Client: The target is peptide-methionine (S)-S-oxide reductase from Neoptera: MDNTVNHSVVHNNSTPFQTATFGMGCFWGADCLFGATTGVLRTKVGYAGGTKVNPKYRDLGDHTEVISIDFDPTIISYEQLLDLFWNNHEYGLTKKIKRQYMSLILTHSAEQREIANRSRQTEQGKRTPEVIITEIADAGVFYPAEDVVKVQSAKRGGRGLWVN
The starting nanobody is: QVQLQESGGGLVQAGDSLRLSCAASGRTNIVFTMGWFRQAPGKEREFVAGINSIGGKTHYADFVKGRFTISRDNVKNTVYLQMNSLKPEDTAVYYCAASYSVRYIGREERYNYWGQGTQVTVSS

Predicted complex (target, then binder):
């Protein structure tokens, strides 16, 4: 009965949660998507995956735009978040593009790393002969986006999610 | 897994209206887009209309020309296709489909689950 609670990710808040971090292109599209997802408790956009200290929107260094997702694992699974990840970006999946927008999974546990690797292998099977180039790495420091960037980008955000 | 059940198909006269329904059940919490496709005899399946849950954005194939309207009841997990001013050319099997994607409303390959289809026949 208690197997769905992961005490290793509980931080002084009222609801146990786990964290997932994805790079999947412009982070405002991802923010819209995951912010609308049942079981996601909060989202934060920012920069991660590189080495520059205190990156800014106009000076990211080697970082990628990422979404940090706190989720309730009793409502939505990491596997389901990965399903949303694979199905909601195209650029960076099979063709190398600007580091800022690369496809990236930053894992917060050995379990997440195992799940992400299996998930990529399954997705690779669906997309052959294209080769998935998504990087999977341990999560490091997450740098939240600046308040000014959040306001300006939110007015324009989500446009890349609406296609046909 | 997601299950889709279409209803409302049938035989009608040119100029008539018909309303299709598609109820989604199962793991619907990450189904963000639902759409209608159709396949006429001897033709490839083609996109008709789609709707996503983020902002309620809709998209229609060019041949619709304002005759069809897609809508969604998020409480019932049901999508509707109101088809007005039907023409014999609209005769086809109509399929409901569901996707985890918000971005690729008209891209058939981006739909993860499909209904069995419902026949719409428009006599001249």
């Amino acid at each position: 009965m208690d197997n769905t609670v992961n005490h290793s990710v509980v931080h002084n808040n009222s609801t146990p949660f786990q964290t997932a971090t994805f790079g999947m292109g412009c982070f405002w599209g991802a923010d819209c998507l995951f912010g609308a997802t049942t079981g996601v408790l909060r989202t934060k956009v920012g920069y991660a995956g590189g080495t520059k200290v205190n990156p800014k929107y106009r000076d990211l260094g080697d970082h990628t735009e990422v979404i940090s997702i706190d989720f309730d694992p009793t409502i939505i699974s990491y596997e389901q978040l990965l399903d949303l990840f694979w199905n909601n970006h195209e650029y960076g999946l099979t063709k190398k593009i600007k580091r800022q927008y690369m496809s990236l999974i930053l894992t917060h546990s050995a379990e997440q790393r195992e799940i992400a690797n299996r998930s990529r292998q399954t997705e690779q099977g669906k997309r052959t002969p294209e080769v998935i180039i998504t990087e999977i790495a341990d999560a490091g420091v997450f740098y939240p986006a600046e308040d000014v960037v959040k306001v300006q980008s939110a007015k324009r955000g989500g446009r890349g999610l609406w296609v046909n | 897994q997601v299950q889709l059940q279409e209803s409302g198909g049938g035989l009608v006269q040119a100029g008539d209206s018909l309303r299709l329904s598609c109820a989604a059940s199962g793991r619907t919490n990450i189904v963000f887009t639902m759409g209608w496709f159709r396949q006429a005899p001897g033709k490839e399946r083609e996109f008709v209309a789609g709707i996503n849950s983020i902002g309620g954005k809709t998209h229609y194939a060019d041949f619709v020309k304002g005759r069809f309207t897609i809508s969604r009841d998020n409480v019932k997990n049901t999508v509707y296709l109101q088809m007005n001013s039907l023409k014999p050319e609209d005769t086809a099997v109509y399929y409901c489909a569901a996707s985890y994607s918000v971005r690729y409303i008209g891209r058939e390959e981006r739909y993860n689950y499909w209904g069995q289809g419902t026949q719409v026949t428009v006599s001249s």

Consultant: All structures here, and the effect of every mutation, come from computational prediction rather than measurement.

Client: With the nanobody numbered sequentially, how does R27→E/G55→F/K57→Y/Y100→V fare?

Consultant: It is computed to be unfavorable, so the starting design remains the incumbent. The binder's R27 loses its salt bridge to target D83, and V100 keeps contact with target N87 but no longer covers D83. In CDR2, F55 gains packing against target C32 and W162, while Y57 shifts from W162 to V163 and N164. The losses around D83 may outweigh this, though no single mutation can be blamed.

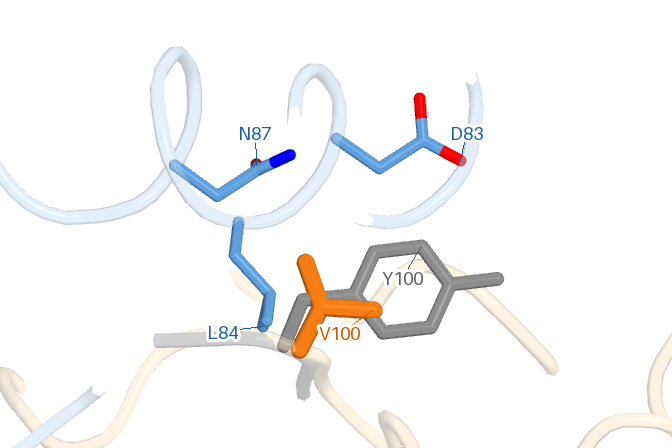
Y100→V near target D83, L84 and N87, with the old side chain gray, the new one orange and target residues blue. Only one of the repeated predictions is pictured each time, with dashes for its possible hydrogen bonds; the text counts only contacts that most of the models share.

Client: What about N29→S/Y104→R/R107→K/R110→D?

Consultant: This candidate is computed to be strongly unfavorable, with no reliable placement on the target. In the incumbent, N29 hydrogen-bonds to target Q80 and R110 pairs with target E90. Serine may be too short for the first role, and aspartate could repel E90.

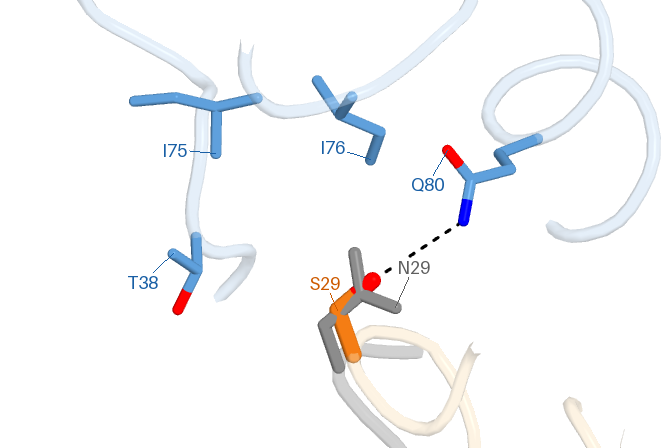
N29→S near target I75, I76 and Q80.

Client: And R103→I, in CDR3?

Consultant: The computed effect is neutral, and it is not kept. Arginine rests against target L161, while isoleucine also reaches N88, W162 and V163, with a backbone hydrogen bond to V163. The binder's R27 loses its salt bridge, however, which may offset the gain.

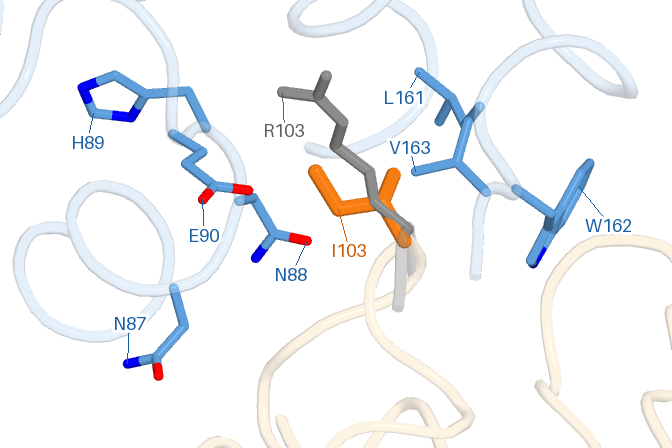
R103→I near target N88, L161, W162 and V163.

Client: What does G55→W do?

Consultant: It is computed to make little difference, so the incumbent stays. Glycine grazes target W162, tryptophan only brushes target C32, and the binder's I54 loses its packing on W162. The large ring seems to find little to lie against.

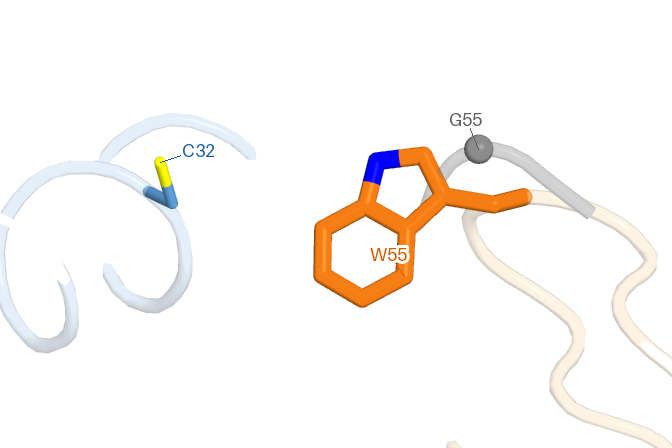
G55→W beside target C32.

Client: How about R27→N/G55→W/R103→I/G106→S?

Consultant: Together they are computed to be favorable, and this becomes the incumbent. N27 trades the salt bridge with target D83 for a hydrogen bond to Q80. W55 now packs against target C32, and I103 against target N88 and L161. S106 has no stable contact, while the binder's Y104 gains a hydrogen bond to target E90. G55→W and R103→I were each neutral alone, so the benefit may come from the combination or from the other two mutations.

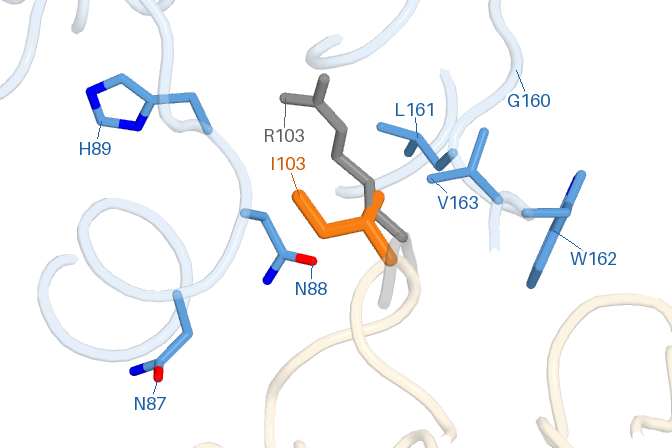
R103→I near target N88, H89 and L161.

Client: What happens with F32→H/Y100→K/Y104→H/I105→Y?

Consultant: The set is computed to be very unfavorable. H32 gains a hydrogen bond to target T37 but loses phenylalanine's packing on L84. K100 adds a salt bridge to target D83, H104 keeps a hydrogen bond to target E90, and position 105 stays clear of the target. The binder's N27 also loses its bond to Q80. New polar contacts may be poor compensation for giving up the large nonpolar surfaces of F32 and Y100.

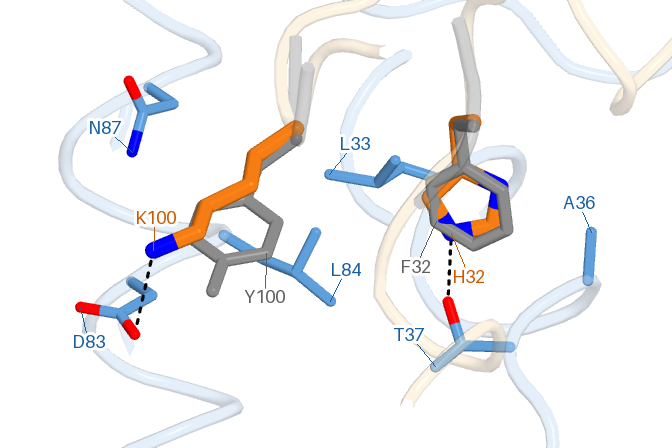
Y100→K and F32→H near target L33, T37, D83 and L84.

Client: And Y104→H alone?

Consultant: That one is computed to be favorable and is carried forward. Tyrosine packs against target E90 and hydrogen-bonds to it, whereas histidine only skims E90 and N164. Meanwhile the binder's R110 gains a hydrogen bond to the backbone of target N87. Perhaps the smaller ring lets CDR3 settle better. It also suggests that the previous candidate's trouble lay in its other mutations.

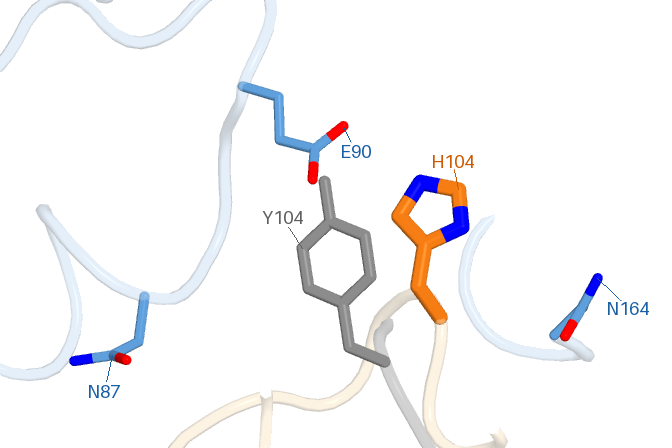
Y104→H near target N87, E90 and N164.

Client: How does I30→Y/S101→H/V102→I/N112→T compare?

Consultant: It is computed to be sharply unfavorable, and no dependable complex emerges. In the incumbent, I30 sits against target Q80 and L84, while S101 and V102 hydrogen-bond to target N87 and N88. Larger side chains could crowd these close contacts, but their separate effects are unknown.

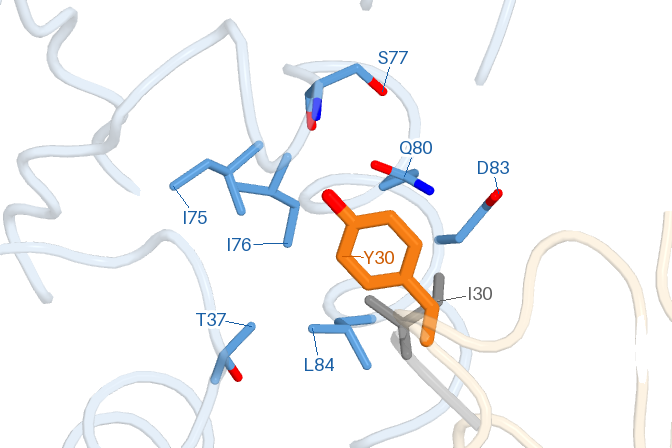
I30→Y laid onto the earlier design's pose, near target I76, Q80 and L84.

Client: What of I30→H, in CDR1?

Consultant: This single mutation is computed to be highly unfavorable. Histidine lies against target Q80 and L84 just as isoleucine does, so the contacts alone don't explain it. A flat, polar ring plausibly suits the leucine surface less well than a branched hydrocarbon.

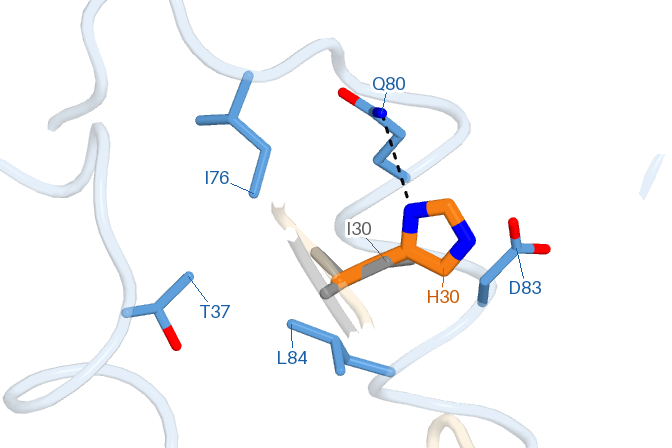
I30→H near target Q80 and L84.

Client: And N52→I, in CDR2?

Consultant: It is computed to be favorable, giving a new incumbent. Asparagine hardly reaches target W162, but isoleucine packs against it, and the binder's H59 gains contact with target V163. A nonpolar side chain is probably a better partner for that indole ring.

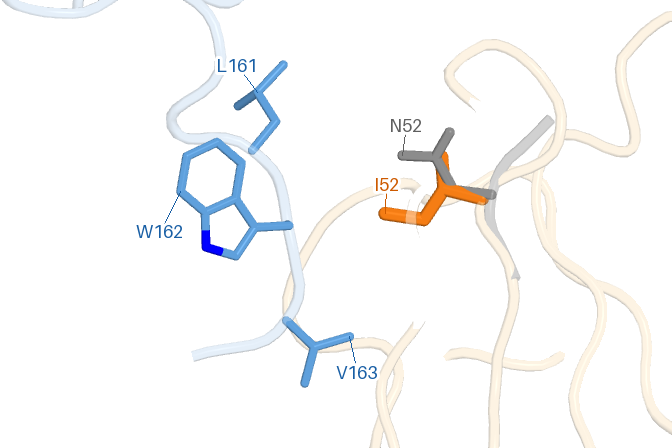
N52→I near target L161, W162 and V163.

Client: Where does N29→D/F32→Y/I54→W/I105→L land?

Consultant: This combination is computed to be severely unfavorable, with the binder's position left uncertain. The incumbent's F32 nestles against target L33, T37 and L84, with I54 lightly touching L33 and A36. An added hydroxyl and a bulky indole may not fit there. The mutations also alter N29, which bonds to target Q80, and I105, which meets target V163, so the cause stays open.

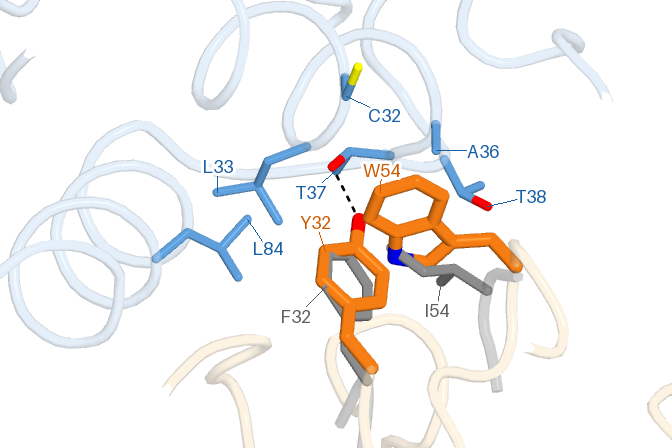
F32→Y and I54→W near target L33, A36, T37 and L84.

Client: What about N27→Q?

Consultant: The computed result is essentially unchanged, so N27 stays. In this incumbent, asparagine only grazes target Q80, and the longer glutamine does the same. The position appears to lie at the rim of the interface.

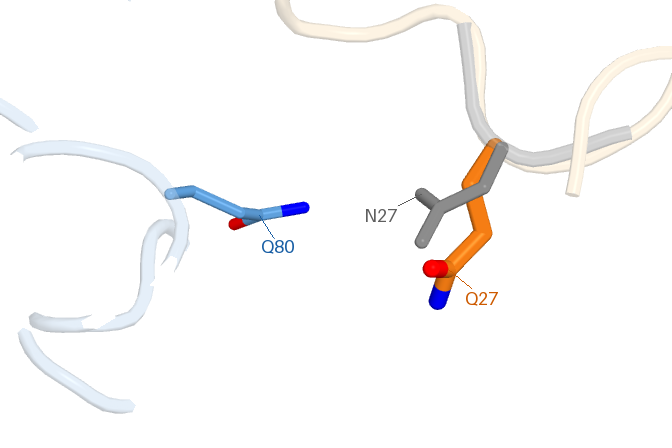
N27→Q beside target Q80.

Client: And Y100→R?

Consultant: Arginine there is computed to be strongly unfavorable, and the model cannot place the binder with confidence. Tyrosine lies against target D83 and N87, with a backbone hydrogen bond to N88. Although arginine could in principle pair with D83, the ring's shape seems to matter more. That fits the valine and lysine candidates, though both carried other mutations.

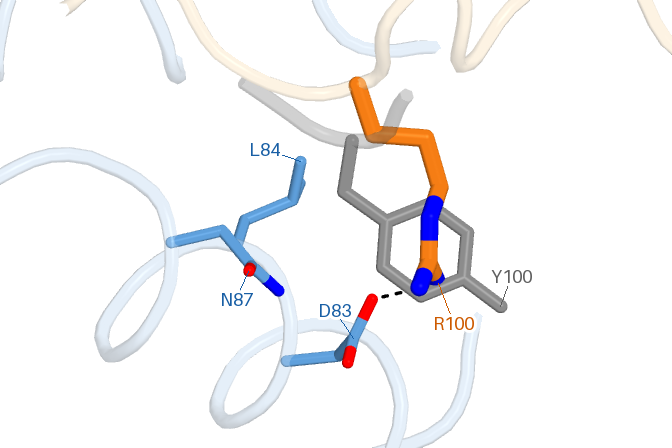
Y100→R near target D83, L84 and N87.

Client: How does N27→D/N29→E/I52→F/I105→L do?

Consultant: It is computed to be very unfavorable, again without a trustworthy arrangement. Two acids enter CDR1, which faces the target helix bearing Q80 and the acidic D83, so repulsion is possible. The binder's packing against target W162 through I52, and V163 through I105, could also be disturbed.

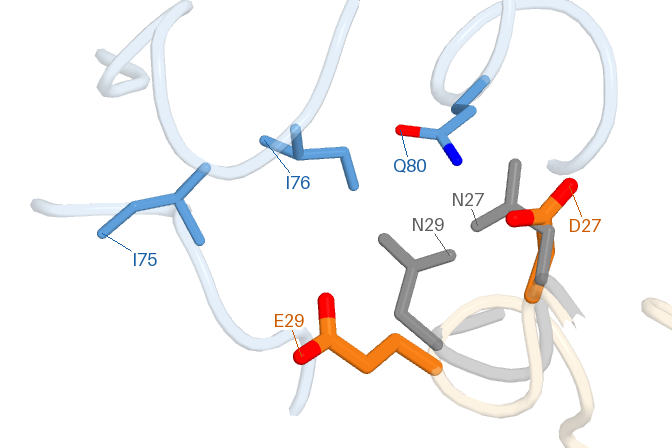
N29→E and N27→D laid onto the earlier design's pose, near target I75, I76 and Q80.

Client: And I52→T?

Consultant: Threonine is computed to be unfavorable, so I52 is retained. The packing against target W162 disappears, as does the contact between the binder's H59 and target V163. With asparagine also trailing isoleucine, this position appears to need nonpolar bulk.

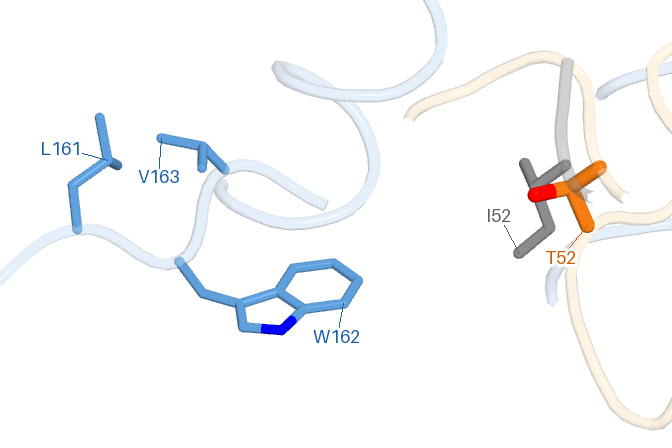
I52→T near target L161, W162 and V163.

Client: Which design is best overall?

Consultant: The incumbent, carrying R27→N/N52→I/G55→W/R103→I/Y104→H/G106→S, is computed to be far more favorable than the start, with a confidently predicted interface. Its sequence is: QVQLQESGGGLVQAGDSLRLSCAASGNTNIVFTMGWFRQAPGKEREFVAGIISIWGKTHYADFVKGRFTISRDNVKNTVYLQMNSLKPEDTAVYYCAASYSVIHISREERYNYWGQGTQVTVSS

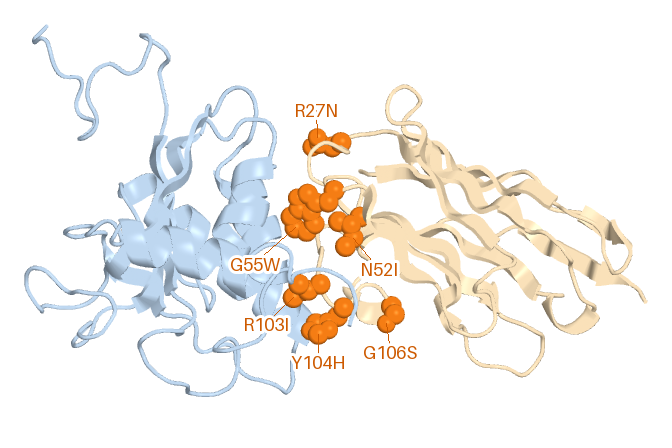
The final complex, with the target pale blue, the binder pale orange and side chains that differ from the start as orange spheres.

Client: So what does this target want from a binder?

Consultant: The predictions favor nonpolar side chains in CDR1, with I30 and F32 covering the target surface around L33, T37, Q80 and L84, and the neutral N29 bonding to Q80. In CDR3, they favor the Y100 ring against target D83 and N87, and backbone contacts with target N87 and N88 through S101 and V102. Histidine is preferred to tyrosine at binder position 104, and in the best design R107 and R110 both pair with target E90.

Along the target's C-terminal loop, the predictions favor isoleucine at binder position 52 against W162, accompanied by W55 against C32 and L161, and by H59 and I105 against V163.

The clearest things to avoid in the binder are histidine at 30, arginine at 100 and small polar residues at 52. Replacing N29 or F32, enlarging 101 and 102, or putting an acid at 110 also looks risky, although that evidence comes only from combined mutations.